The target, a limonene-1,2-epoxide hydrolase domain-containing protein from an unclassified Pseudofrankia, poses a problem of mixed chemistry. The site combines aromatic and aliphatic side chains with acidic ones, so a nanobody must cover greasy surface without leaving polar groups stranded.

Target sequence: MVQELFAKMPLKGGFIDAIDELFADDAVFAPGPGFPNQSGKQAILALVRSHLDALKYTNEIEVVNVASNGTKVLTERIDWFLDEAGERIHKMELMGVFEVVDGKIRYWRDYFDPRQVEDFGADLSA

Starting nanobody: QVQLVESGGGLVQAGGSLRLSCAASGYTDSIFAVGWFRQAPGKEREGVAAMNFRFGKTLYADSVKGRFTISRDKGKNTVYLQMDSLKPEDTATYYCAAKLFLDFLGPYSQWGQGTQVTVSS

Structure prediction before any mutation:
């Protein structure tokens, strides 16, 4: 389930399909420091859809470790960002906590060092 | 989708001030950063000021440091550019633009229509 989500995240439209299939209606997504939390599957879908045609980079998700305890799934992963030539230009190292209940993801929270993203965005290149 | 609309441009004498507004609408939770850009006739568009919405970092072009201030209304999806000590060289069409959360390494992808600033000598 969680690994299926990560396999579909890089695919245009695939991330939408994965959220629709794998998430509970009341699921919460906490993307991590500096990013707004999303309550409910429809809010999560709205977030992803707002980016769908604007994305200029592709991702590659490298799952490093997975462990589980009851309904909790704990992951260590690297989110690679690729340029148009397929070269890795940035990475985010993340830990993720998932709760899976009745075959659906009900909770997803990422933890990461915000220094991996905090200096981006505010630039003067058009 | 995110839409950006600039306002507050106009004609002002050298040494004067203007405040530009960039009102964002649509799915504004997706905004990661906002920048102000300007383009004078016959010149390339250049970045003036930028702000990271999530971490508060700001950046200014050397030509406007100490004169221009980018700020945000946290209660509304509005970004401001306070322009003080204006010079004729600041005459341009000013644009606001946004980078989105999931594409934060990408270029500014959402652009406003622009507002004209004319500084007379």
């Amino acid at each position: 389930m969680v690994q299926e989500l990560f396999a579909k995240m890089p695919l245009k439209g695939g991330f939408i399909d994965a959220i629709d299939e794998l998430f509970a209606d009341d699921a919460v997504f906490a993307p991590g420091p500096g990013f707004p939390n999303q309550s409910g599957k429809q809010a999560i879908l709205a977030l992803v859809r707002s980016h769908l045609d604007a994305l200029k980079y592709t991702n590659e998700i490298e799952v490093v470790n997975v462990a589980s305890n009851g309904t909790k799934v704990l992951t260590e992963r690297i989110d690679w960002f690729l340029d148009e030539a397929g070269e890795r230009i940035h990475k985010m190292e993340l830990m993720g906590v998932f709760e899976v209940v009745d075959g659906k993801i009900r909770y997803w929270r990422d933890y990461f060092d915000p220094r991996q993203v905090e200096d981006f965005g505010a630039d003067l290149s058009a | 989708q995110v839409q950006l609309v600039e306002s507050g441009g106009g004609l002002v004498q050298a040494g004067g001030s203007l405040r530009l507004s960039c009102a964002a609408s649509g799915y504004t939770d997706s905004i990661f950063a906002v920048g102000w850009f300007r383009q004078a006739p016959g010149k390339e568009r250049e970045g003036v000021a930028a702000m990271n919405f999530r971490f508060g970092k700001t950046l200014y072009a050397d030509s406007v440091k100490g004169r221009f201030t980018i700020s945000r209304d946290k209660g509304k999806n509005t970004v401001y550019l306070q322009m003080d000590s204006l010079k004729p060289e600041d005459t341009a069409t000013y644009y606001c633009a946004a980078k989105l959360f999931l594409d934060f390494l990408g270029p500014y992808s959402q652009w406003g229509q622009g507002t004209q600033v004319t500084v007379s000598s």

All structures and effects described here are computational predictions, evaluated at the interface, and none is measured. Numbering runs sequentially along each chain, without an antibody scheme. Mutations are always in the binder, and each variant is compared with the baseline, the best design so far.

## Variant 1

Problem: What does N52R+F101E+Y108F do?

Solution: It is predicted to be deleterious, and cannot be placed reliably. In the baseline, F101 lies against target P31, F35, L47 and H51, a probably poor setting for a carboxylate. The side chains of N52 and Y108, which hydrogen-bond to target backbone, also change.

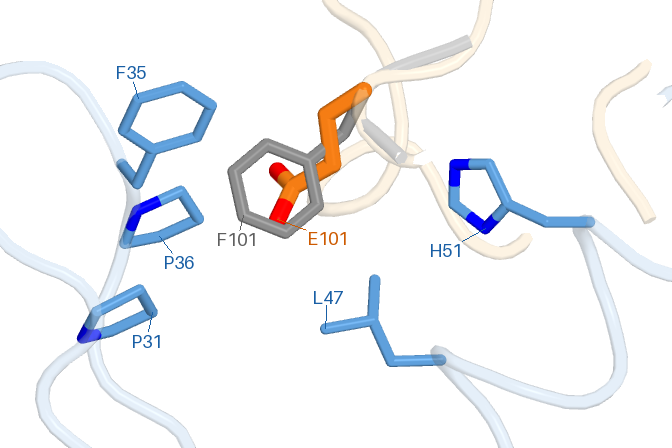
F101E near target P31, F35, L47 and H51, with the old side chain gray, the new one orange and target residues blue. Here and below, any dashes link polar atoms that lie close in one sampled model; the text goes by what most predictions agree on, which may be fewer bonds.

## Variant 2

Problem: How does Y27R+L105F fare?

Solution: Binding is predicted to weaken, with no dependable pose. Y27 in CDR1 normally hydrogen-bonds to target Q38, while L105 in CDR3 nestles against target Y57, F81, H90 and F120, where a ring may fit less well.

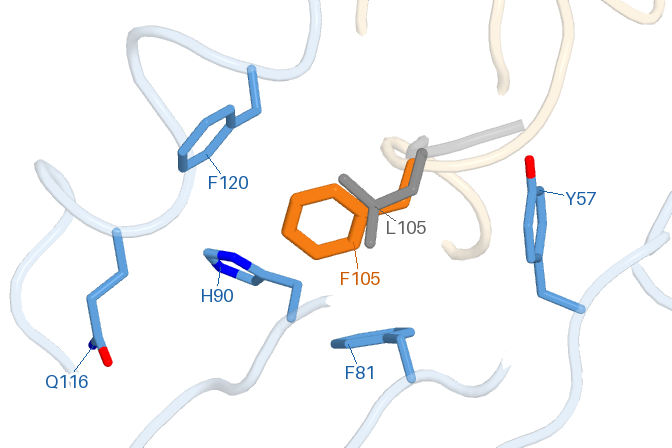
L105F beside target Y57, F81, H90 and F120.

## Variant 3

Problem: What follows from R54F+F101Q+L102K?

Solution: The set is predicted to diminish binding, and its placement is uncertain. Binder R54 originally meets target G34 and P36. F101 and L102 cover target L47, V48 and H51, largely nonpolar surface that may suit glutamine and lysine poorly.

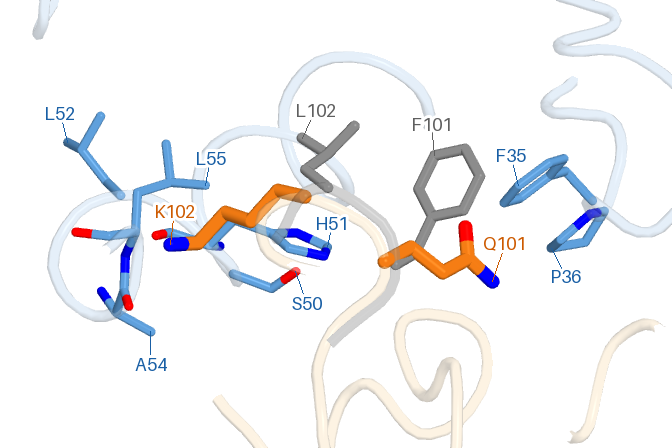
F101Q+L102K overlaid on the baseline pose, near target F35, H51 and L55.

## Variant 4

Problem: What is the effect of L102R+Y108R+S109F?

Solution: The variant is predicted to bind more weakly, and no clear pose emerges. S109 only grazes the target, so likelier causes are a charge beside target V48 or the loss of Y108's hydrogen bonds to the backbone of target G121 and D123.

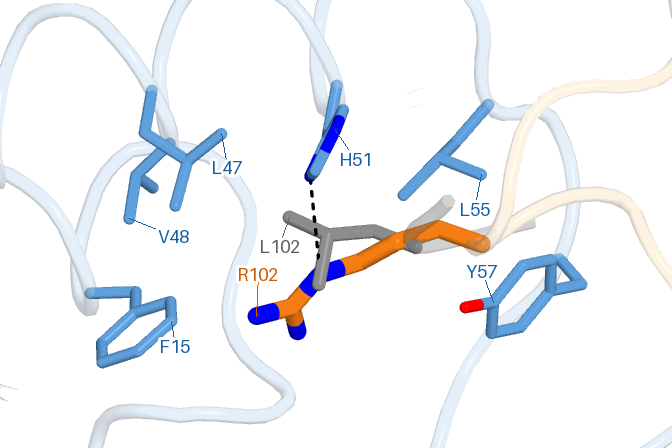
L102R near target L47, V48 and H51.

## Variant 5

Problem: How does R54I+D103S+Y108L compare?

Solution: It is predicted to be deleterious. Baseline D103 hydrogen-bonds to the backbone of target K56, and leucine cannot reproduce Y108's side-chain hydrogen bonding. Without a trustworthy pose, the cause stays open.

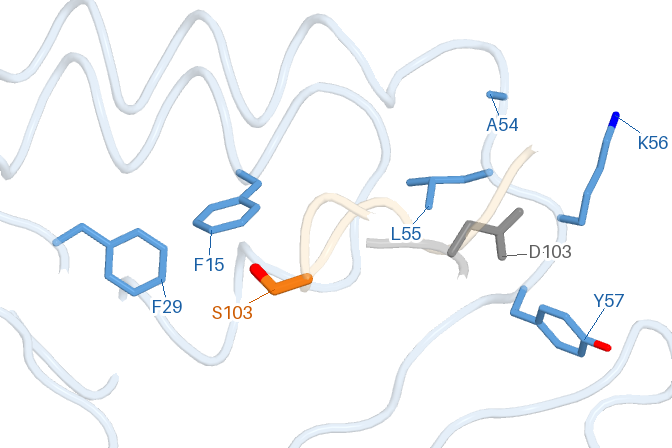
D103S superimposed on the baseline pose, near target L55, K56 and Y57.

## Variant 6

Problem: What happens with F101G+L102P+L105S?

Solution: Weaker binding is predicted, and the arrangement is unresolved. CDR3 gives up hydrophobic bulk facing target F35, V48 and F120. Glycine and proline may also reshape the backbone that hydrogen-bonds to target H51.

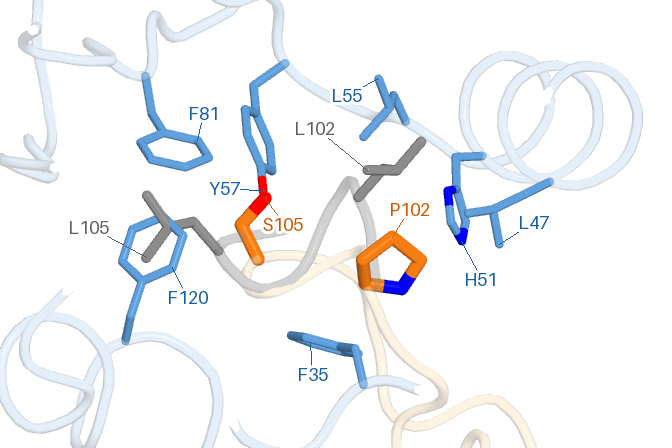
L105S+L102P near target H51, Y57, F81 and F120.

## Variant 7

Problem: What does L100T+L105W+Y108H change?

Solution: These mutations are predicted to diminish binding, leaving the pose in doubt. They alter L100's contact with target H51 and Y108's with target D123. Tryptophan may also crowd the aromatic target residues around L105.

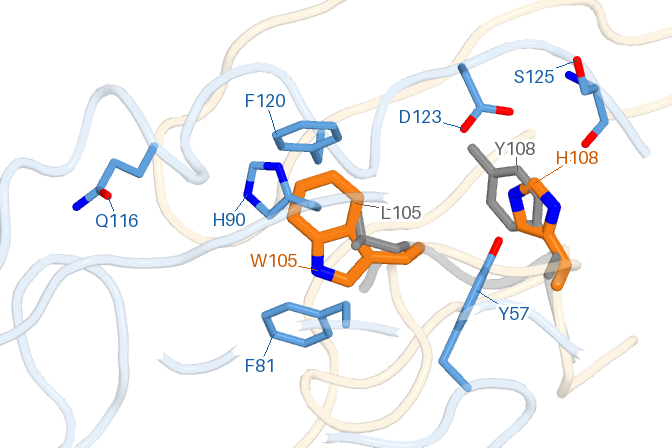
L105W+Y108H laid over the baseline pose, near target Y57, F81, F120 and D123.

## Variant 8

Problem: How does F32I+N52T+D103W fare?

Solution: It is predicted to bind more tightly and becomes the baseline. The pose shifts. Whereas D103 lay along target L55, K56 and Y57, W103 reaches target M9, F15, F29, I44, V48 and W108, a hydrophobic cluster that plausibly suits an indole.

T52 trades a hydrogen bond to the backbone of target F120 for one to E118. I32 keeps contact with target F35 and exchanges F120 and G121 for V117 and E118. No single mutation can claim the gain.

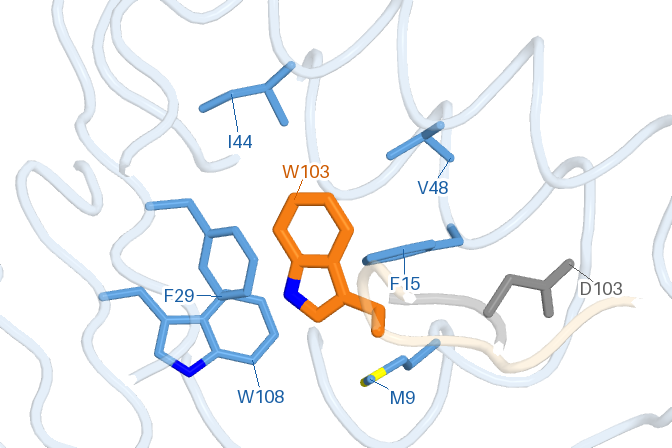
D103W among target F15, F29, I44, V48 and W108, with the old binder laid onto the new pose.

## Variant 9

Problem: What follows from F55K+Y108K?

Solution: The pair is predicted to be strongly deleterious, with no reliable placement. Baseline F55 in CDR2 rests on target P114, R115 and E118, and Y108 hydrogen-bonds to the backbone of target D123. Nearby acids apparently do not make lysines adequate substitutes.

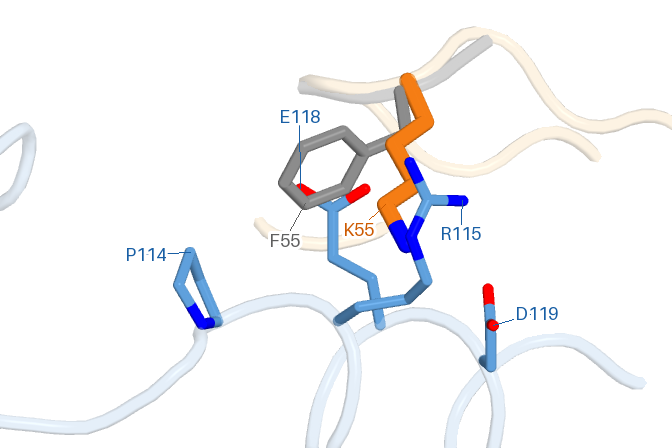
F55K overlaid on the baseline pose, near target P114, R115 and E118.

## Variant 10

Problem: What does R54S+L102Q do?

Solution: It is predicted to diminish binding. S54 hydrogen-bonds to target E118 but lacks arginine's bond to the backbone of target G34 and its contacts with F35 and P114. Q102 only skims target F35 and L47, where leucine lay against L47 and H51. Thinner packing probably contributes.

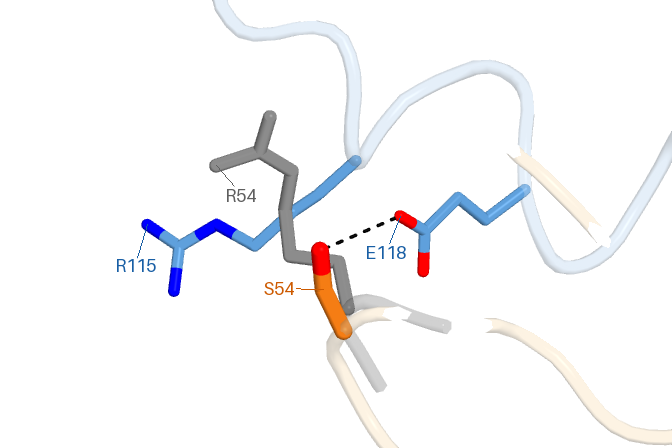
R54S near target R115 and E118, with the old binder superimposed on the new pose.

## Variant 11

Problem: How does F53R+F101Y+L105D compare?

Solution: Much weaker binding is predicted, and the pose is uncertain. F53 hardly meets the target. However, L105D puts charge where leucine touches target F81 and F120, and F101Y adds a hydroxyl amid target F35, M92, F112 and V117. Either could be costly.

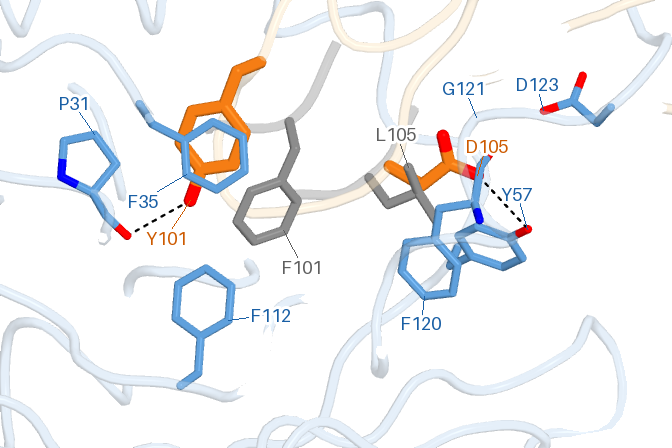
L105D+F101Y near target F35, Y57, F112 and F120.

## Variant 12

Problem: What is the effect of F101W+L102I?

Solution: The pair is predicted to boost binding and is carried forward. W101 retains phenylalanine's contacts with target F35, M92, F112 and V117, and adds a hydrogen bond to the backbone of target P31. An indole offers both a greasy face and a donor, which may help, though its effect is not isolated.

I102 touches target L47 and H51, as leucine did. Elsewhere, binder R54 gains a salt bridge to target E118, while T52 loses its hydrogen bond there.

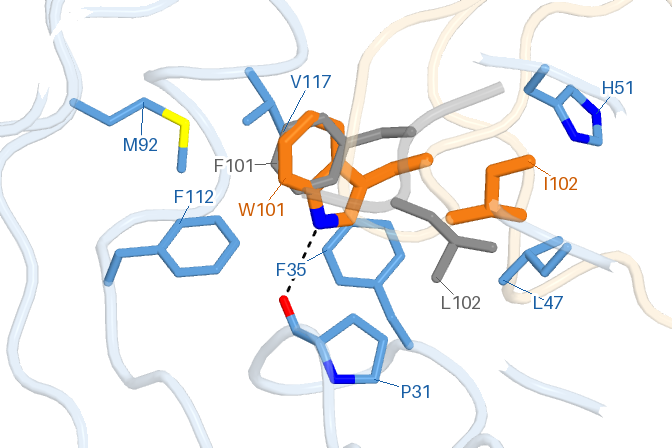
F101W+L102I among target P31, F35, L47, H51, M92 and F112.

## Variant 13

Problem: What happens with I31V+I32E+I102L?

Solution: The variant is predicted to bind far more weakly. L102 keeps the same target partners, and V31 loses only a marginal contact. I32E is the likeliest cause: isoleucine covers target F35, V117 and E118, whereas glutamate merely brushes F35 and G121.

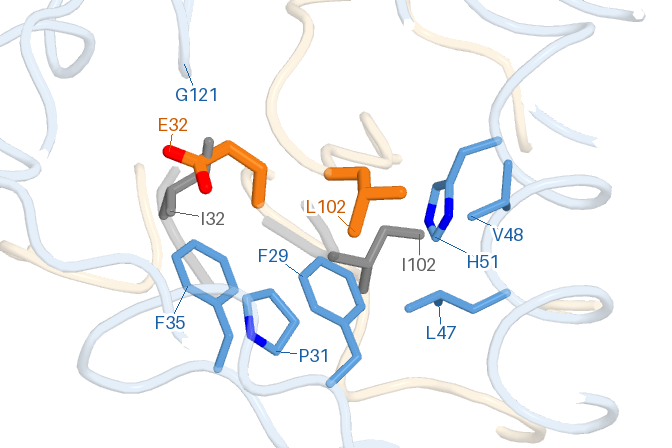
I102L+I32E near target F35, L47, H51 and G121.

## Variant 14

Problem: What does I32Y+W103D+F104P change?

Solution: It is predicted to be highly deleterious, without a credible pose. The indole that meets target F15, I19, F29, V48 and W108 is gone, as is F104's ring against target V48, H51 and L55. Lost hydrophobic burial is a plausible reason, though I32Y may contribute.

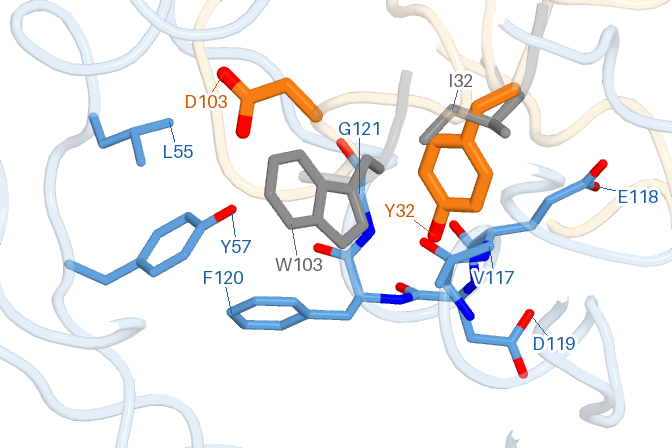
W103D+I32Y laid over the baseline pose, near target L55, Y57, V117 and F120.

## Variant 15

Problem: How does S30A+F53R+G106M fare?

Solution: It is predicted to be beneficial and becomes the baseline. A30 settles against target P36, which serine only grazed. M106 reaches target H51 and L55, where glycine offered almost nothing, so added nonpolar contact may explain the gain.

R53 scarcely touches the target and loses the backbone hydrogen bond to E118. Binder T52 regains its bond to that target acid, while R54 loses its salt bridge.

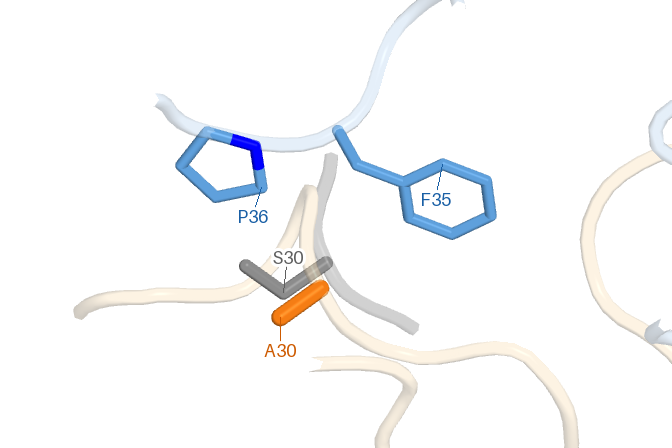
S30A beside target F35 and P36.

## Variant 16

Problem: What follows from D29Y+I32R?

Solution: A large loss of binding is predicted, and the placement is unclear. D29 normally lies against target P36, and I32 against target F35 and V117. As with glutamate, a charge at position 32 probably suits that patch poorly.

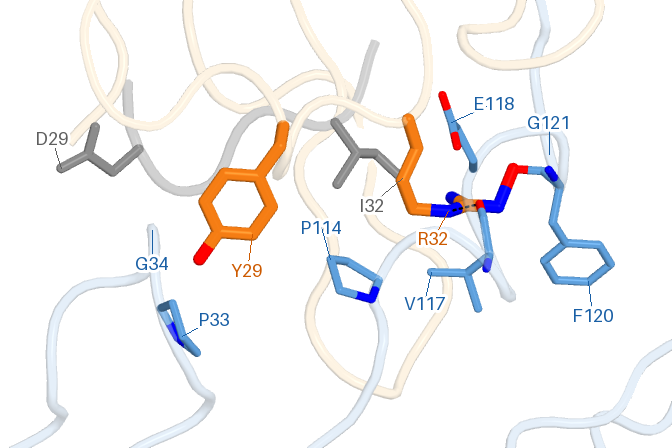
I32R+D29Y near target P33, G34, V117 and E118.

## The resulting design

Variant 15 is the best overall, carrying S30A+F32I+N52T+F53R+F101W+L102I+D103W+G106M. It is predicted to bind far more tightly than the start, although its modelled interface is only moderately confident.

Final nanobody: QVQLVESGGGLVQAGGSLRLSCAASGYTDAIIAVGWFRQAPGKEREGVAAMTRRFGKTLYADSVKGRFTISRDKGKNTVYLQMDSLKPEDTATYYCAAKLWIWFLMPYSQWGQGTQVTVSS

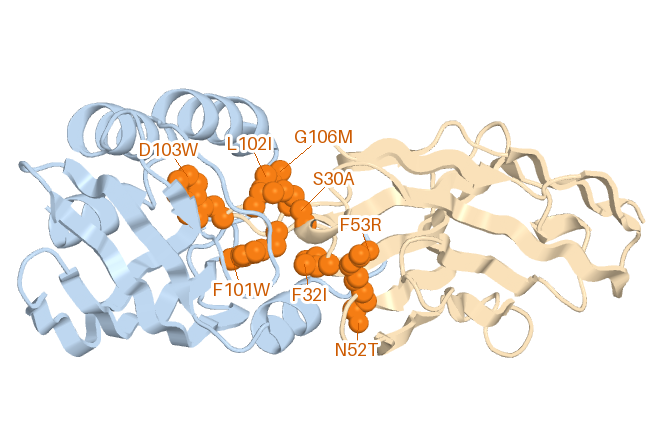
The final complex, with the target pale blue, the binder pale orange and side chains that differ from the start as orange spheres.

## What this target wants

The predictions favor a hydrophobic CDR3. Binder W103 occupies the target cluster around F15, F29 and W108, while W101 pairs packing near target F35 and F112 with a hydrogen bond to P31. I102, F104, L105 and M106 extend the nonpolar contact, as do A30 and I32 in CDR1.

Around this core, the models favor polar partners for the target's acids and backbone: T52 for E118, R54 for the P33 and G34 backbone, and K99 and Y108 for D123. Binder F55 supplies a ring against target P114.

They disfavor variants that put charge at binder positions 32, 101, 102 or 105, strip the rings from 103 and 104, or replace R54, L105 or Y108. Because every variant combines mutations, these preferences remain inferences.